Engineer: Which surface of the target does this nanobody cover?

Analyst: One face of a helix, the loop after it and the nearby strands of UPF0250 protein DZK25_07950, from Wenzhouxiangellaceae. All structures and outcomes here come from computation, not measurement.

Engineer: The target sequence is: MAEEQHSPLEFPCRWPVKAMVTAGEDSLREVLGVIARHAELPEDRDVRIRPSRHGRYESITVVVEAQSRRHLEIIYTEMRALDVVKMTL

The starting nanobody, numbered sequentially like the target, is: QVQLQESGGGLVQPGGSLRLSCAASGDISRLLLAGWYRQSPGKQRELVATIYWNGRTYHVYSVKGRFTISRENAKNAWYLQMNSLKPEDTGVYYCHAEDKGGRDSWGQGTQVTVSS

It has no reliable pose. What does L31F+Y58W+K100H do, with one substitution in each CDR?

Analyst: It underperforms the start in silico. Neither version settles into a dependable pose, so contacts cannot explain why.

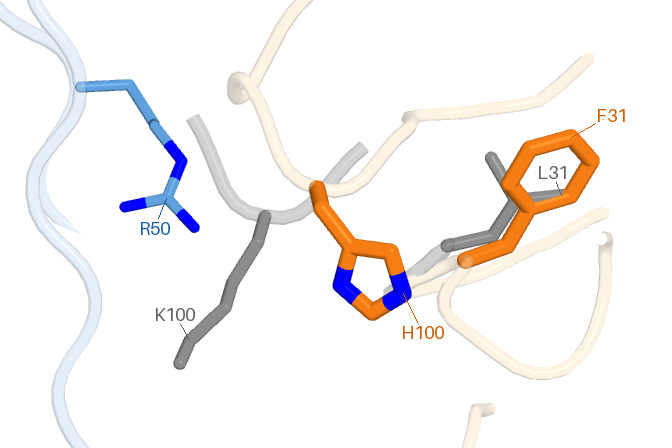
K100H and L31F near target R50, with the old binder laid onto the new pose; in close-ups, old side chains are gray, new ones orange and target residues blue. Only one of the repeated predictions is pictured each time, with dashes for its possible hydrogen bonds; the text goes by what most predictions agree on, which may be fewer bonds.

Engineer: What about L32F+K100R, in CDR1 and CDR3?

Analyst: The modelled interface improves, and this becomes the working design. A credible pose appears, with binder F32 against L32, G33 and A36 of the target helix. Binder R100 touches target L41 and hydrogen-bonds to the backbone of A39. Small glycine and alanine plausibly leave room for a flat ring, though either substitution could be responsible.

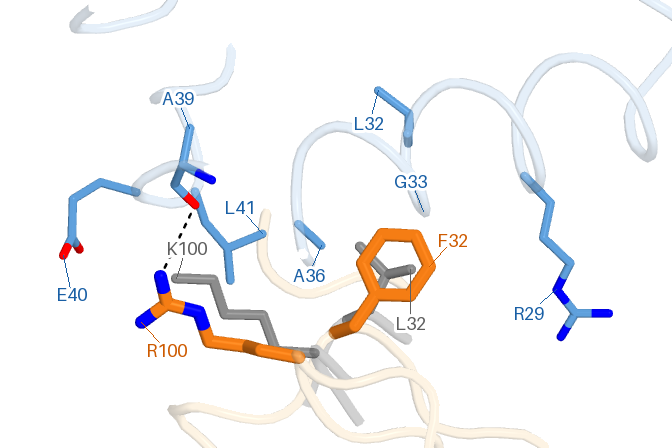
K100R and L32F beside target R29, L32, G33, A36 and A39 to L41.

Engineer: And L33E+W53L+Y58S, across CDR1 and CDR2?

Analyst: That is predicted to bind far worse, with no reliable pose. Binder L33 rests on target R29 in the working design, Y58 on target E25, and W53 on target L32, L41 and P42. Shrinking two rings and charging a leucine probably sacrifices too much packing.

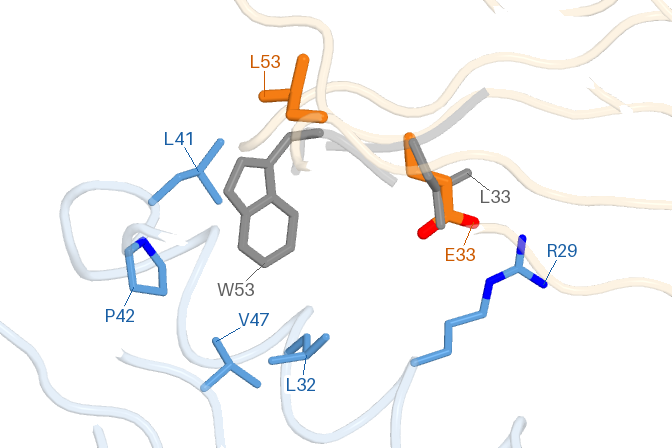
W53L and L33E on the earlier pose, with target R29, L32, L41, P42 and V47.

Engineer: How does N54F+G102R fare, in CDR2 and CDR3?

Analyst: It is predicted to stabilize the complex, so both carry forward. Binder 54 trades a hydrogen bond to target D44 for packing on L32, D44, V47 and I49, a mostly nonpolar patch suited to phenylalanine. Binder R102 reaches target G33 but lies near the like-charged R37. I suspect the ring helps more, though it is not tested alone.

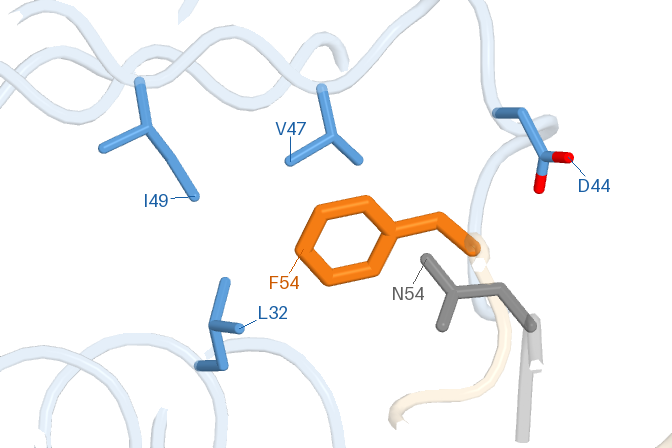
N54F with target L32, D44, V47 and I49.

Engineer: Take Y52S+R56D in CDR2, plus R100Y in CDR3.

Analyst: Y52S+R56D+R100Y is computed to be strongly unfavorable, and the pose becomes uncertain. The substitutions remove binder Y52's ring from target E25, L28, R29 and L32, put an acid where binder R56 lies on target L28 and I49, and give up R100's salt bridge to target E40. Any of these could hurt.

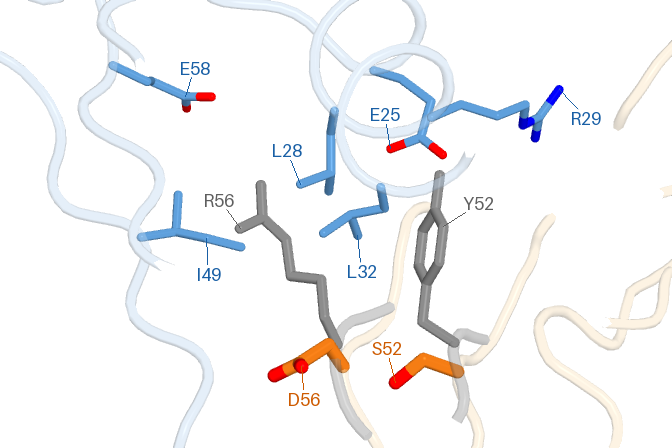
R56D and Y52S on the earlier pose, with target E25, L28, R29, L32, I49 and E58.

Engineer: What happens with Y52F+R102G?

Analyst: The modelled interface deteriorates. Without its hydroxyl, binder 52 loses its hydrogen bond and packing with target E25, while glycine at binder 102 makes no lasting contact. Binder R56 also leaves target L28. Removing the like charge is evidently not enough to offset the losses.

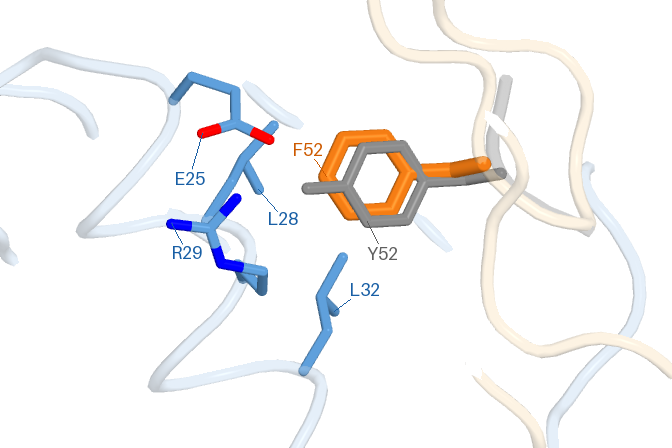
Y52F with target E25, L28, R29 and L32.

Engineer: And Y52F+R56Y+R100K?

Analyst: This combination is predicted to bind better and becomes the working design. Binder F52 packs on target E25, L28, R29 and L32, while binder T50 now hydrogen-bonds to E25. Binder Y56 covers target L28 and I49, hydrophobic residues that plausibly prefer a ring to arginine. Binder K100 keeps the salt bridge to target E40. Y52F appears in both a loss and a gain, so its own effect is unclear.

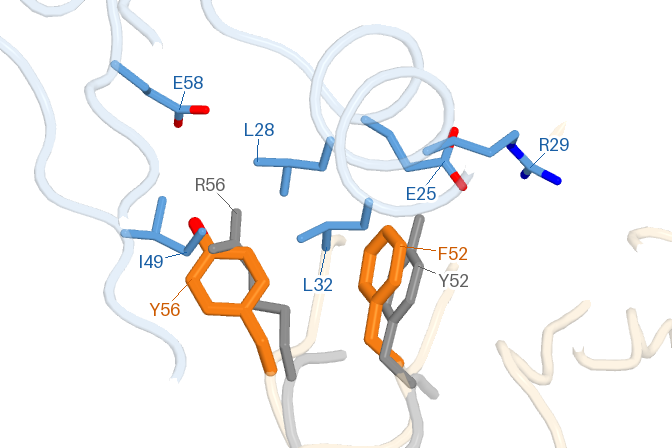
Y52F and R56Y with target E25, L28, R29, L32, I49 and E58.

Engineer: What does W53Y+E98F do, in CDR2 and CDR3?

Analyst: It is predicted to destabilize the complex severely. The smaller ring at binder 53 keeps target L41 and the hydrogen bond to P42's backbone, but loses L32 and the packing on P42. Binder F98 cannot replace glutamate's salt bridge to target R29. Binder F32 also slips off target G33 and A36, suggesting the disturbance spreads.

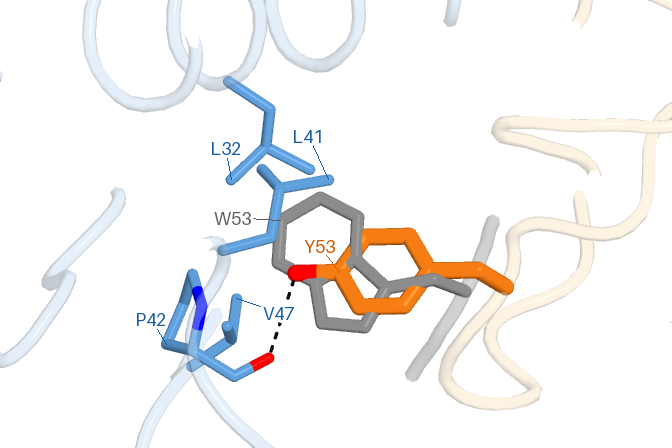
W53Y with target L32, L41, P42 and V47.

Engineer: How about F52Q+Y58F, both in CDR2?

Analyst: It underperforms badly in silico and yields no trustworthy pose. Polar glutamine at binder 52 seems a poor cover for target L28 and L32, although binder 58, beside target E25, also loses its hydroxyl.

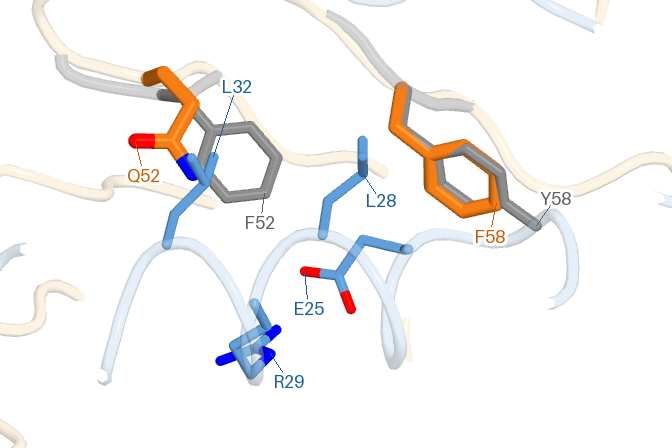
F52Q and Y58F on the earlier pose, with target E25, L28, R29 and L32.

Engineer: In CDR1, what comes of L31V+F32I?

Analyst: The modelled interface deteriorates sharply. Binder 31 only grazes target L41 either way. Binder I32 touches L41 but abandons target R29, L32, G33 and A36, perhaps because a branched side chain cannot lie along the helix as a ring does.

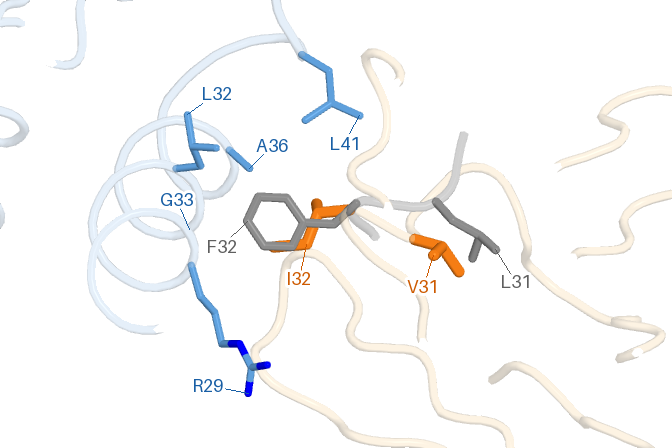
F32I and L31V with target R29, L32, G33, A36 and L41.

Engineer: And L31Y+Y58Q?

Analyst: Predicted binding is about unchanged, so the working design stays. Binder Y31 remains peripheral, and Q58 only brushes target G24, E25 and L28. Binder L47 and T50 lose target E25, while binder R30 gains a hydrogen bond to target L41's backbone, which may compensate.

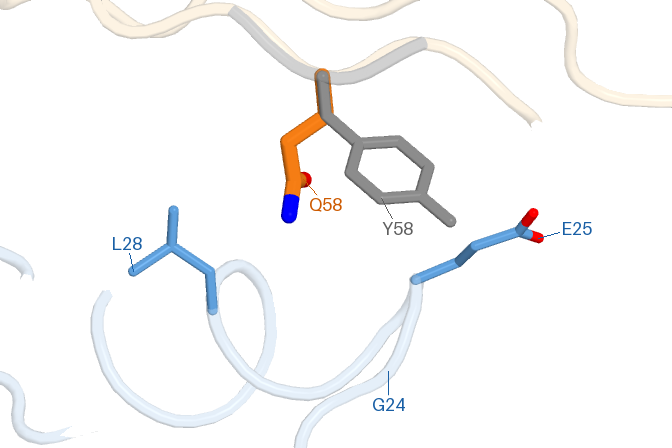
Y58Q with target G24, E25 and L28.

Engineer: What if CDR2 takes F52Y+F54N, restoring two starting residues?

Analyst: The pair is computed to be highly unfavorable, leaving no dependable pose. Asparagine at binder 54 cannot cover target V47 and I49 as phenylalanine does. Yet Y52 and N54 coexist in an earlier posed design, so their effect probably depends on the surrounding residues.

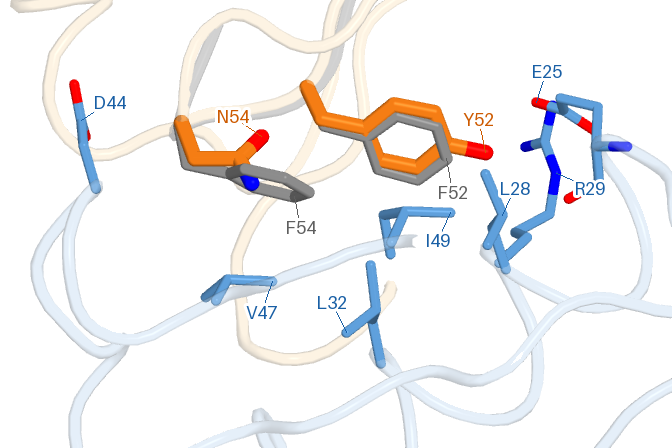
F52Y and F54N on the earlier pose, with target E25, L28, R29, L32, D44, V47 and I49.

Engineer: How does L31V+F32W compare?

Analyst: It performs about level with the working design in silico and is not carried forward. Binder W32 keeps the helix contacts and adds target L41, though binder K100 loses its salt bridge. This variant differs from L31V+F32I only at binder 32, so tryptophan clearly suits that site better than isoleucine in the model.

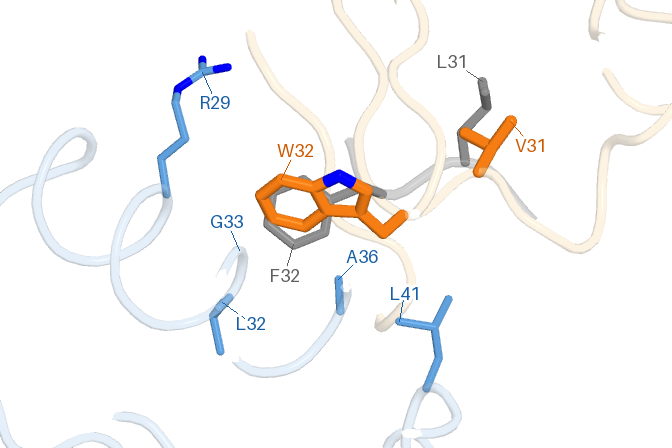
F32W and L31V with target R29, L32, G33, A36 and L41.

Engineer: What about F32Y+F52L?

Analyst: That is predicted to bind much worse, with an unresolved pose. Both binder phenylalanines press on target R29 and L32. The new hydroxyl may be hard to bury, or leucine may cover too little; this trial cannot say which.

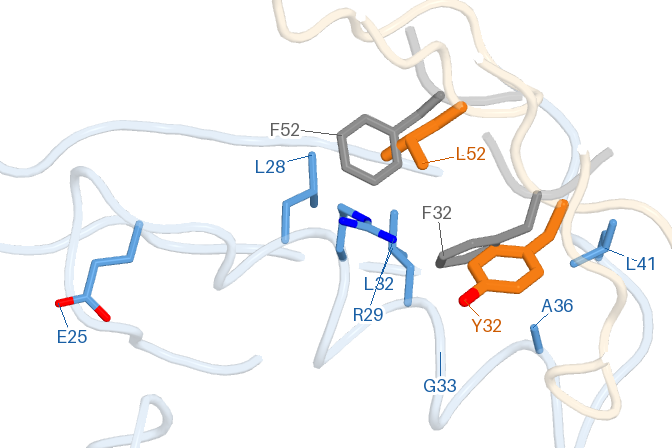
F32Y and F52L with target E25, L28, R29, L32, G33, A36 and L41.

Engineer: And F32L+F54I+Y58R, across CDR1 and CDR2?

Analyst: A large destabilization of the complex is predicted, and no convincing pose remains. The binder gives up rings at target G33 and A36, at V47 and I49, and at E25. Arginine could pair with E25, but any such benefit apparently falls short.

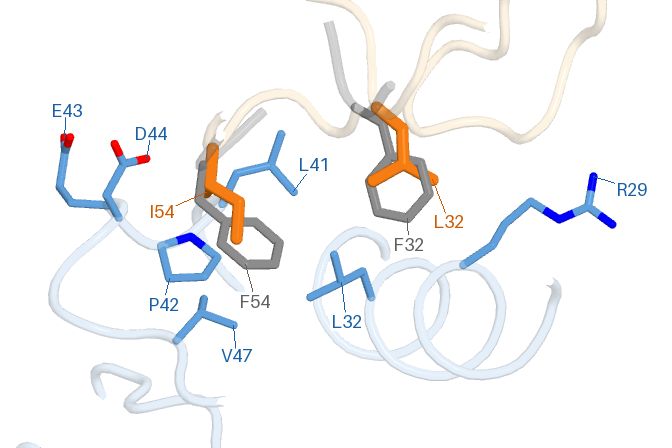
F54I and F32L with target R29, L32, L41 to D44 and V47.

Engineer: What does F52V do alone?

Analyst: The modelled interface deteriorates drastically, and the pose is no longer reliable. Here the loss belongs to binder 52. Valine is hydrophobic too, but probably too short to span target E25, L28, R29 and L32.

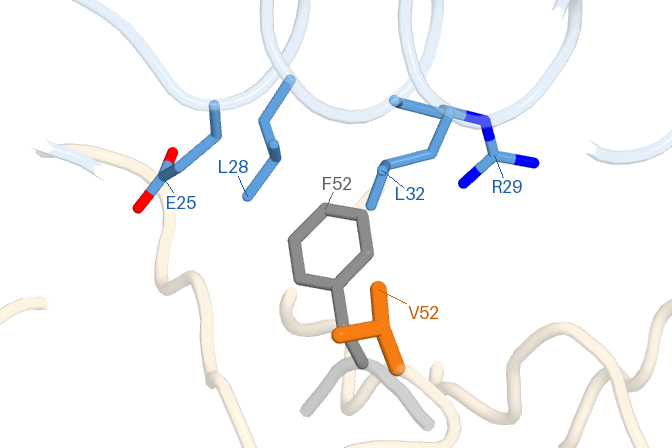
F52V with target E25, L28, R29 and L32.

Engineer: And Y58W alone?

Analyst: It outperforms the working design in silico and is kept. Binder 58 packs on target E25 before and after, so the contacts do not explain the gain. The broader ring may cover more of the glutamate's carbon chain.

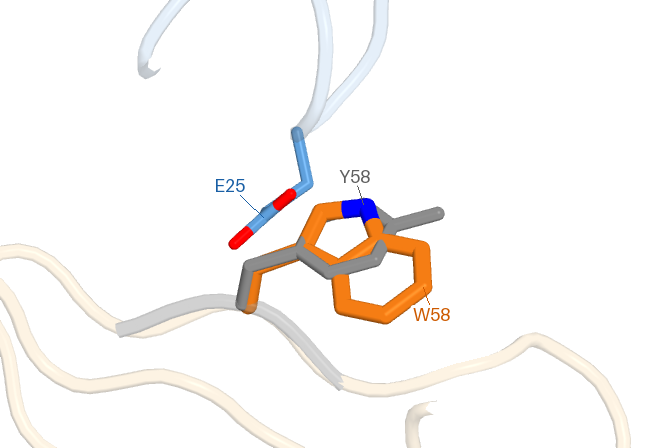
Y58W with target E25.

Engineer: Which design is best overall?

Analyst: That one, with a confident modelled interface and far better predicted binding than the start. It carries L32F+Y52F+N54F+R56Y+Y58W+G102R, with lysine restored at 100: QVQLQESGGGLVQPGGSLRLSCAASGDISRLFLAGWYRQSPGKQRELVATIFWFGYTWHVYSVKGRFTISRENAKNAWYLQMNSLKPEDTGVYYCHAEDKGRRDSWGQGTQVTVSS

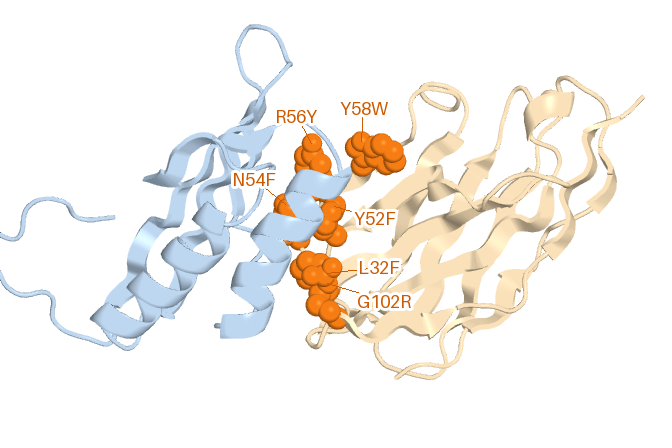
The final complex, with the target pale blue, the binder pale orange and side chains that differ from the start as orange spheres.

Engineer: So what does this target want from a binder?

Analyst: The predictions favor aromatic rings gathered around target L32. That means binder F32, or tryptophan, over target G33 and A36; F52 along the helix; W53 against target L41 and P42; and F54 and Y56 over the hydrophobic patch of target L28, V47 and I49. At binder 58, tryptophan is preferred to tyrosine beside target E25.

Polar partners border this core: binder T50 hydrogen-bonds to target E25, while binder Y37 and E98 engage target R29. Binder 31 looks tolerant, and binder R102 is accepted despite the nearby target R37.

The predictions argue against small or branched side chains at binder 32 and 52. Less certainly, since those substitutions come in combinations, they disfavor shrinking binder 53 or 54 and removing the acid at 98.